Researcher: The target is a DUF4352 domain-containing protein from Micrococcaceae: MSDHSSAGASIIIADFVNIDAAGKVNIIGGGIQFLGFDPDTGMSAPFSLFVSVTVSIPAFDSTQAVVEVALVDTDGRPVSVPASEGPNVLHFKQQVDFRHTMAPNMQPPPMGFPGCSNVVLNFPGGLPLPTGSTYEWVVMLDGARLSSSTFFVPGIADGQ

The starting minibinder is: MKRRMYLTISLKIMNVIKQELLNTYYDVDIWNVQTDPEIDYTSADVKIIQNGEVKEFRVEVEEL

Co-folded model of the target and the binder:
């Protein structure tokens, strides 16, 4: 099944995100719109990305859904950053399962209760993003765009 | 109709591996996820792209 008319995604850019042993998400310093830049290192501030994808159609028969998270520039082109092997785009693609994972002694949810899949991306060293530009995290499900979130990397203002 | 998935040890191990890959590499595709709870087996295929160069792996987790 690839009908995503009832799917949705939430995107949070934050200082820190983790998933604890109970599967719960901890988000510290969420809602970032401006990502700081360190001129001494050439890197942005450290940050994390939390993405939550929900589907309201039964996930029971659609275990092959694919979540993509990608960083694009203002022209919609994939953003590349330098890496040890040369430049890399920032593109994270994975097959996910929306079925509920619950302890055996718990009552299962009723038919039609939404499925959820969470993605956490951590950038503890930041990213070497050019300043003075905006960037957009884009989330897709089976190739269909669900949501996006824009942030700005400020440069040093003239006359500082 | 199956409403939930049993969280086996092999699946837990695979989820740790998937998260580490997503934290380590910038261009990653993880697909073909297969589980068999009867024998506690989970596998996935992984593609990592670095400077246009593609490396593909199969990760298998199975109970001995």
């Amino acid at each position: 099944m690839s009908d995503h008319s009832s799917a949705g995604a939430s995107i949070i850019i934050a200082d820190f995100v983790n998933i604890d042993a109970a599967g719960k998400v901890n988000i510290i310093g969420g809602g970032i719109q401006f990502l700081g830049f360190d001129p001494d290192t050439g890197m942005s501030a450290p940050f994390s990305l939390f993405v939550s994808v929900t589907v309201s159609i039964p996930a029971f028969d659609s275990t092959q859904a694919v979540v993509e998270v990608a960083l694009v520039d203002t022209d919609g082109r994939p953003v590349s950053v330098p890496a040890s092997e040369g430049p890399n785009v920032l593109h994270f693609k994975q097959q996910v399962d929306f079925r509920h994972t619950m302890a055996p002694n718990m009552q299962p949810p009723p038919m039609g209760f939404p499925g959820c899949s969470n993605v956490v991306l951590n950038f503890p060293g930041g990213l070497p993003l050019p300043t003075g530009s905006t960037y957009e995290w884009v989330v897709m499900l089976d190739g269909a765009r669900l949501s996006s979130s824009t942030f700005f990397v400020p440069g040093i203002a003239d006359g500082q | 109709m199956k409403r939930r998935m049993y969280l086996t040890i092999s699946l837990k191990i695979m989820n740790v591996i998937k998260q580490e890959l997503l934290n380590t590499y910038y261009d990653v595709d993880i697909w073909n996820v297969q589980t068999d709870p009867e024998i506690d087996y989970t596998s996935a295929d992984v593609k990592i792209i670095q400077n246009g160069e593609v490396k593909e792996f199969r990760v298998e987790v199975e109970e001995l």

Modeller: All structures and outcomes here are computed predictions, with no experiment behind them.

Researcher: Binder loop residue Arg3 rests against target Phe60 and Met111. Is Arg3→Lys predicted to raise, lower or preserve binding?

Modeller: Predicted binding is lower, so the starting design remains the template, our best so far. Lys3 only grazes target Arg99. Binder Lys18 gains a hydrogen bond to target Gln94, while binder Val33 leaves target Gln95. The lost packing may matter in this arrangement of the loop.

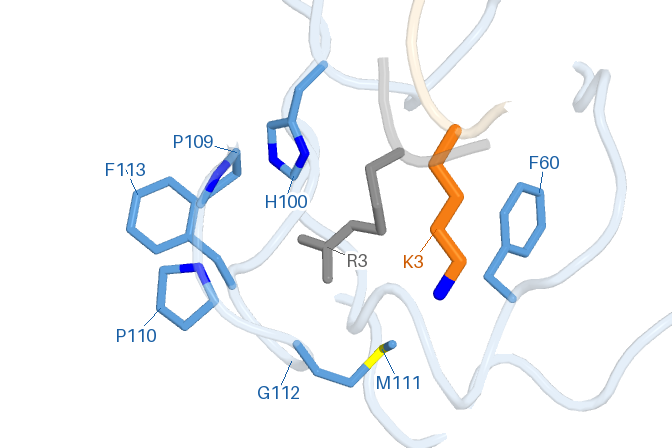
Arg3→Lys near target Phe60 and Met111, with the old side chain gray, the new one orange and target residues blue. Here and below, any dashes link polar atoms that lie close in one sampled model; only those that persist from model to model count as bonds in the text.

Researcher: Binder Tyr26, just before the first strand, nestles among target Val81, Asn88, Leu90, Phe123 and Leu127 and pairs backbones with His91. How does predicted binding shift with Tyr26→Met?

Modeller: It shifts far downward, and the model cannot place the binder reliably. This largely hydrophobic pocket probably needs a broad ring that slender methionine cannot replace.

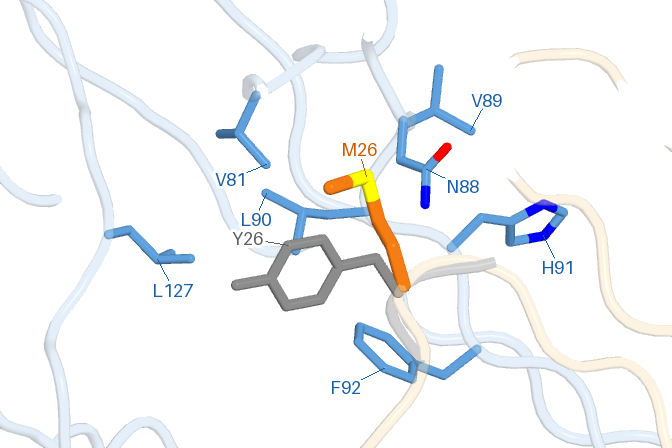
Tyr26→Met laid onto the earlier pose, among target Val81, Leu90 and Leu127.

Researcher: Trp31, on the binder's first strand, only brushes target Gln95. Might Trp31→Leu be expected to bind more poorly?

Modeller: No; it is predicted to bind far better and becomes the template. Leu31 contacts target Val66, and the backbone of binder Val33 gains a hydrogen bond to target Gln95. Removing the bulky ring may let the strand settle against the target.

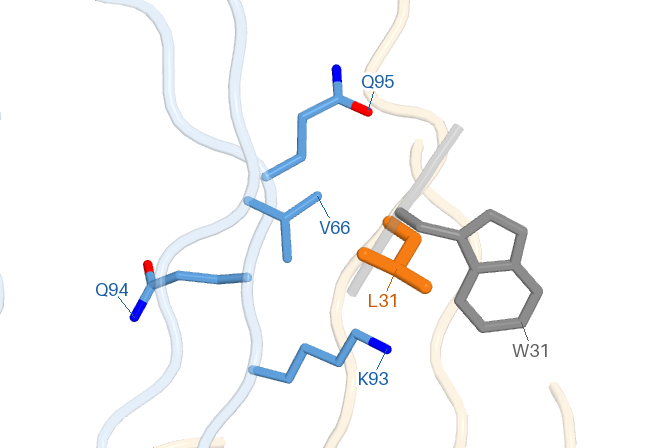
Trp31→Leu beside target Val66, Lys93 and Gln95.

Researcher: Binder loop residue Met5 lies against target Asp97 and Arg99 and pairs backbones with His100. Met5→Ala: keep or toss?

Modeller: Either. Predicted binding is about the same, and the template retains methionine. Alanine holds the Arg99 and His100 contacts but loses Asp97, while binder Arg3 picks up target Met111. The long side chain seems dispensable.

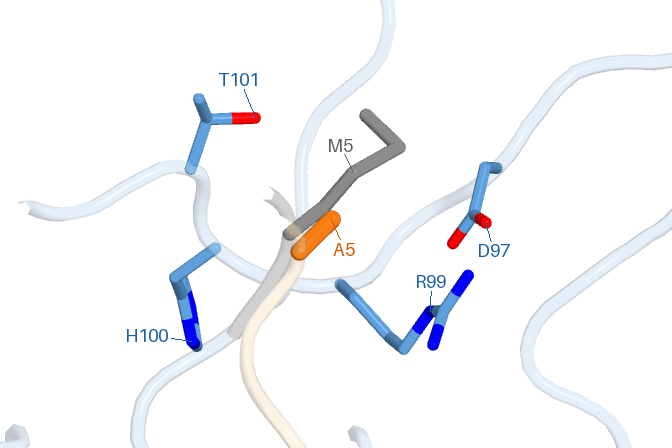
Met5→Ala near target Asp97, Arg99 and His100.

Researcher: Ile30, on the binder's first strand, makes backbone hydrogen bonds with target Lys93 and Gln95. Does Ile30→Met raise, lower or preserve modelled binding?

Modeller: It lowers modelled binding sharply. The backbone bonds survive, so the contacts don't explain the drop. Isoleucine's β-branched shape may support the strand better.

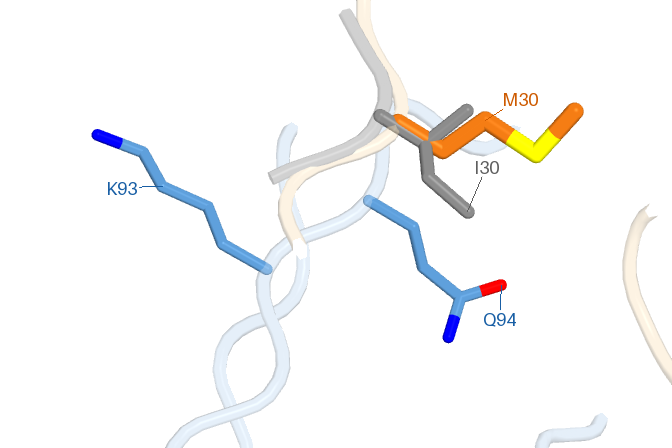
Ile30→Met beside target Lys93 and Gln94.

Researcher: On the same strand, binder Val28 pairs backbones with target His91 and Lys93. How does the prediction shift, if at all, with Val28→Asp?

Modeller: Predicted binding falls steeply, with no dependable docking arrangement. Aspartate is a poor strand former, and its charge is probably costly to bury here.

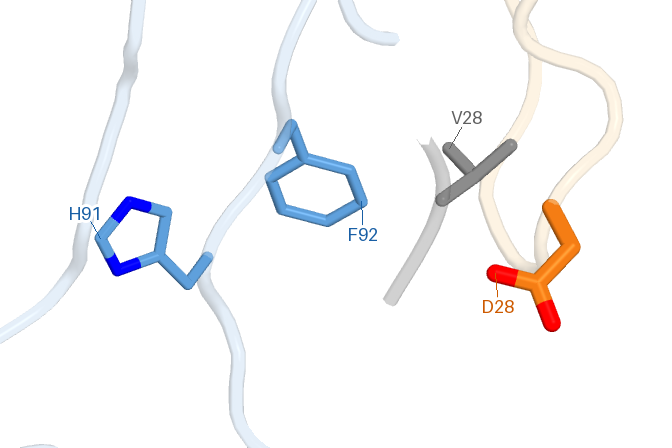
Val28→Asp beside target His91 and Phe92.

Researcher: Leu11, in the binder's first helix, has no lasting target contact. Would you expect Leu11→Glu to bind more poorly?

Modeller: No; better binding is expected, and this becomes the template. Glu11 forms a salt bridge with target Arg99, the likely source of the gain. The binder's opening loop also rearranges. Its Arg3 meets target Thr63 and loses backbone pairing with His100. Its Arg4 trades hydrogen bonds to target Pro104 and Met106 for a backbone bond to Arg99, bringing like charges close.

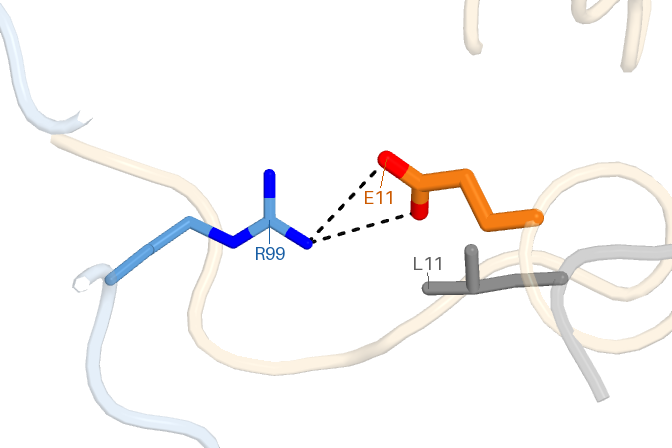
Leu11→Glu near target Arg99.

Researcher: Binder Ile30 now touches target Gln94, alongside its backbone pairing. Ile30→Lys: keep or toss?

Modeller: Toss; predicted binding is far worse, and the binder's placement becomes uncertain. A long, charged side chain probably supports the paired strand less well than compact, hydrophobic isoleucine.

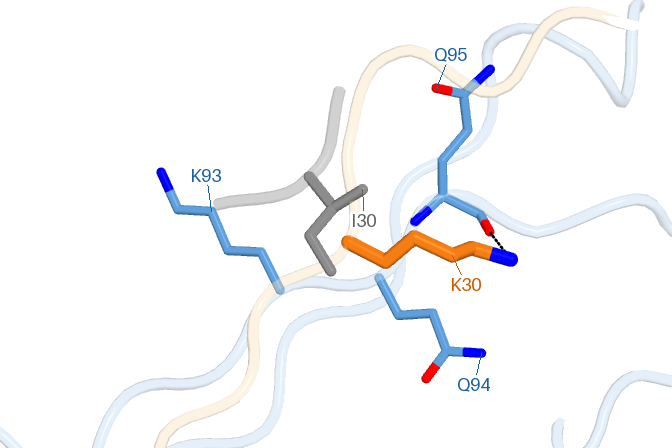
Ile30→Lys beside target Lys93, Gln94 and Gln95.

Researcher: Binder Met5 now lies against target His100, Met102, Pro108 and Pro109, pairing backbones with Met102. Does Met5→Tyr raise, lower or preserve predicted binding?

Modeller: It roughly preserves predicted binding, so the template stands. Tyrosine makes the same contacts. Together with the alanine round, this suggests that the backbone matters more here than the side chain.

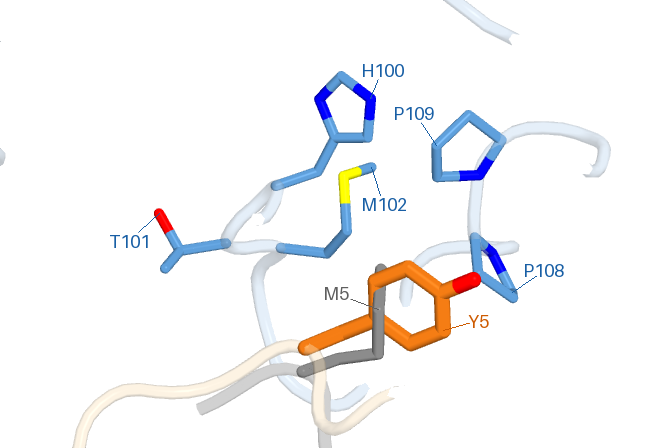
Met5→Tyr among target His100, Met102, Pro108 and Pro109.

Researcher: Binder Arg3 now hydrogen-bonds to the backbone of target Ala59 and Asp61, and touches Ala59, Thr63 and Arg99. How does computed binding shift with Arg3→Glu?

Modeller: It doesn't shift appreciably, and arginine stays. Glu3 loses those hydrogen bonds but still touches target Thr63 and Arg99. Positive charge seems unnecessary here; the earlier lysine result came from a template with different loop contacts.

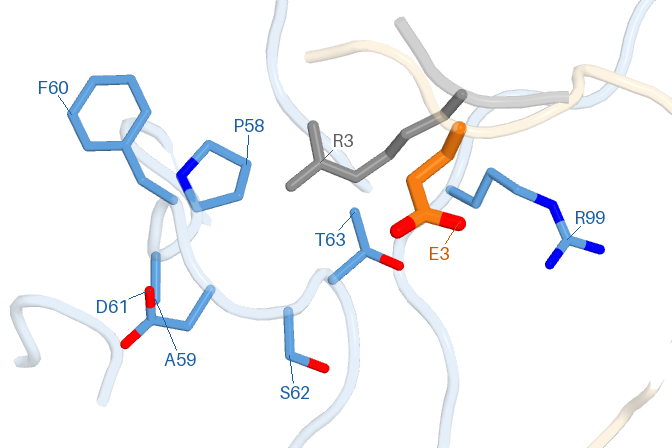
Arg3→Glu near target Ala59, Asp61, Thr63 and Arg99.

Researcher: Binder Ile30 sits against target Gln94, between its backbone partners Lys93 and Gln95. Might Ile30→Tyr bind more poorly?

Modeller: Yes, far poorer binding is expected, and no convincing complex emerges. Methionine, lysine and tyrosine differ in chemistry, but all are longer than isoleucine and lack its β-branch, which suggests a requirement for shape.

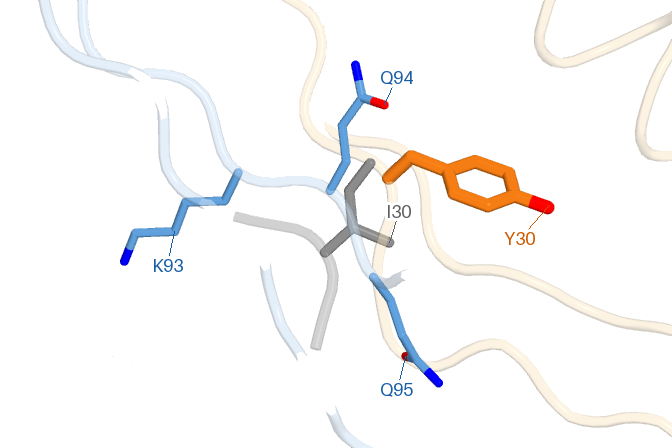
Ile30→Tyr beside target Lys93, Gln94 and Gln95.

Researcher: Gln50, on the binder's third strand, leans on target Glu85. Gln50→Ala: keep or toss?

Modeller: Either. Modelled binding is essentially unaffected, and the template keeps glutamine. Ala50 just skims target Asn88. Binder Val33 gains a backbone hydrogen bond to target Gln64, while binder Tyr26 loses contact with target Ala83. The Glu85 contact appears to contribute little.

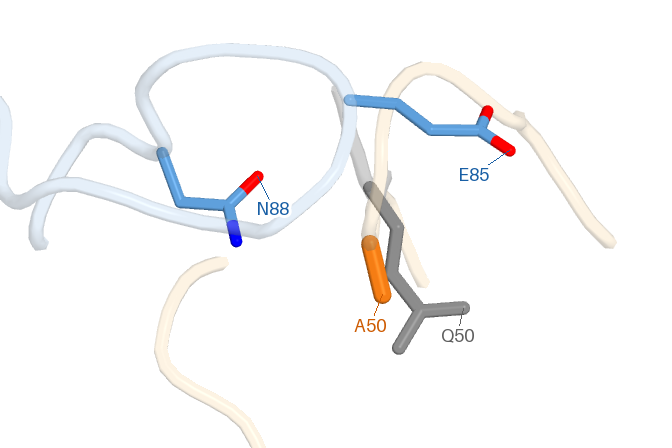
Gln50→Ala near target Glu85 and Asn88.

Researcher: Binder Glu11 has its salt bridge to target Arg99. Does Glu11→Pro raise, lower or preserve predicted binding?

Modeller: It lowers predicted binding greatly. The bridge disappears, as do binder Arg3's contact with target Thr63 and binder Arg4's with target Arg99, though binder Tyr6 meets target Pro104. Besides removing the charge, proline may distort the helix.

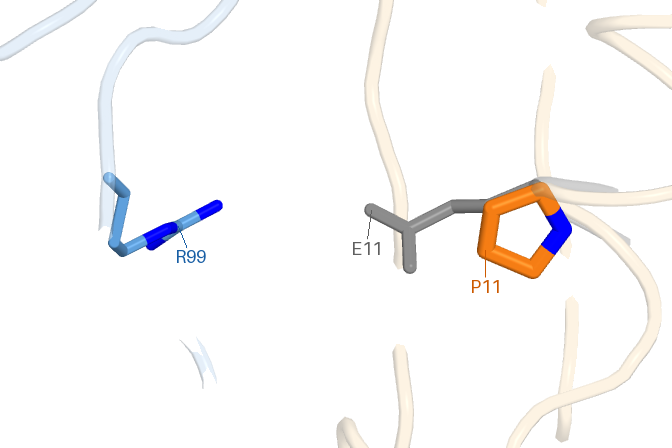
Glu11→Pro near target Arg99.

Researcher: Met1, at the binder's tip, hardly reaches target Ala59 and Phe60. How does the prediction shift with Met1→Ala?

Modeller: Predicted binding stays about level, and the template is unchanged. Ala1 makes no persistent target contact, so this end probably contributes little.

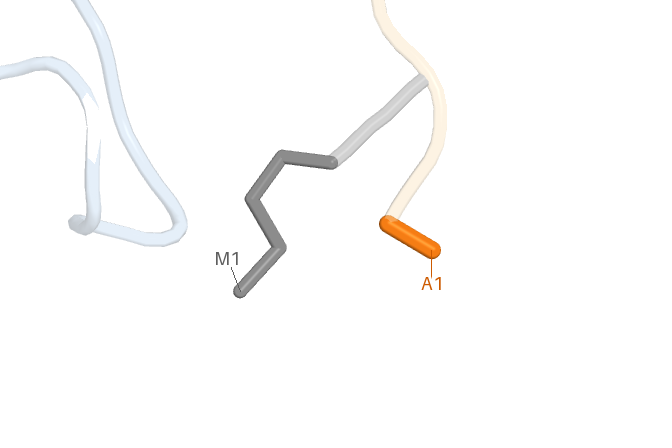
Met1→Ala, with the old binder laid onto the new pose and no target residue close enough to draw.

Researcher: Binder loop residue Asn51 touches target Gly86, and its backbone hydrogen-bonds with target Pro87 and Asn88. Might Asn51→Gly be expected to bind more poorly?

Modeller: No; it is predicted to bind better and becomes the template. Of those contacts, Gly51 retains only the Asn88 bond. Binder Val33 gains a backbone bond to target Gln64 and binder Tyr26 leaves target Ala83, but both also happen with Gln50→Ala, so the contacts don't explain the gain. Glycine may relieve strain in the loop.

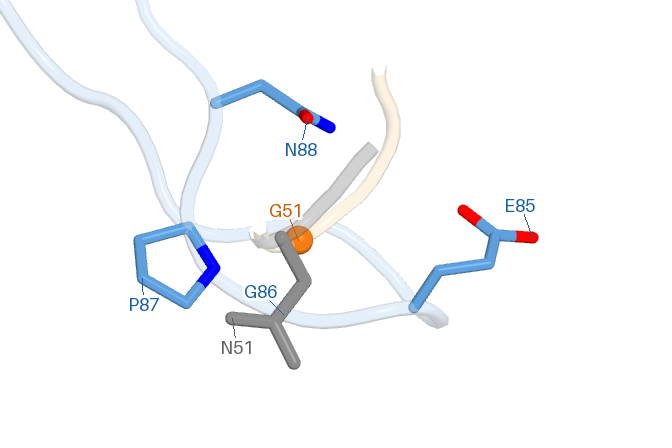
Asn51→Gly beside target Gly86, Pro87 and Asn88.

Researcher: Binder Glu11 still pairs with target Arg99. Glu11→Asp: keep or toss?

Modeller: Toss; predicted binding worsens. Asp11 holds no stable target contact. Binder Arg3 loses target Pro58, Asp61 and Thr63, while binder Tyr6 gains target Pro104. Aspartate has the same charge but is one carbon shorter, probably too short for the bridge.

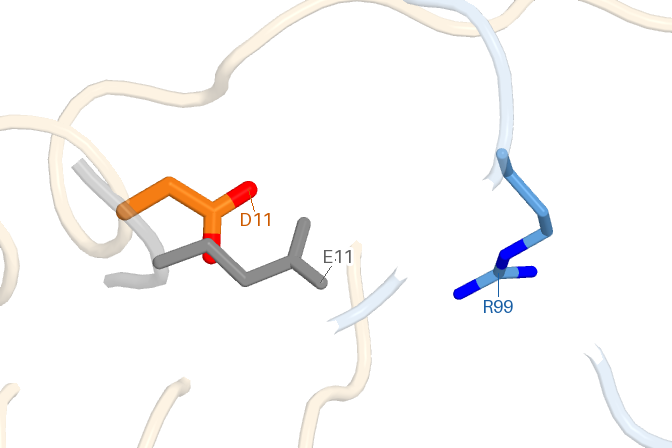
Glu11→Asp near target Arg99.

Researcher: Binder Leu31 rests on target Val66 and Lys93. Does Leu31→Ile raise, lower or preserve modelled binding?

Modeller: It roughly preserves modelled binding, and leucine stays. Ile31 retains target Lys93 but loses Val66. The earlier gain therefore probably owes more to removing tryptophan than to touching Val66.

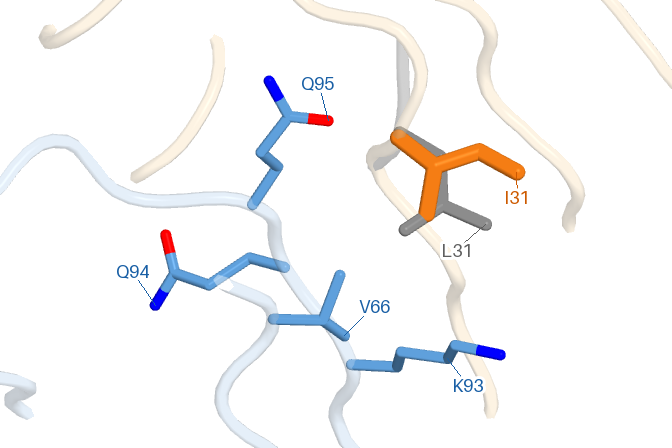
Leu31→Ile beside target Val66 and Lys93.

Researcher: Which design ranks best overall?

Modeller: The one with the replacements Leu11→Glu, Trp31→Leu and Asn51→Gly. It is predicted to bind far better than the start, with a confidently modelled interface: MKRRMYLTISEKIMNVIKQELLNTYYDVDILNVQTDPEIDYTSADVKIIQGGEVKEFRVEVEEL

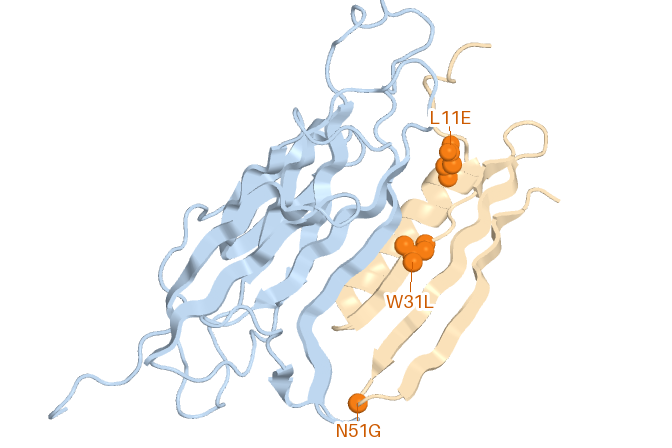
The whole final complex, with the target pale blue, the binder pale orange and the side chains that differ from the start as orange spheres.

Researcher: What does this target want from a binder?

Modeller: The predictions favor a binder strand paired with the backbone of target His91, Lys93 and Gln95. On the binder, they favor compact, β-branched Val28 and Ile30, a medium aliphatic side chain at 31, and Tyr26's ring against target Val81, Leu90, Phe123 and Leu127. Around that core, they prefer glutamate at binder position 11, long enough to reach target Arg99, and glycine at binder position 51.

Binder positions 1, 5 and 50 tolerate the replacements tried, while position 3 gives mixed results. The predictions argue against methionine at 26, aspartate at 28, longer side chains at 30, tryptophan at 31, and proline or aspartate at 11.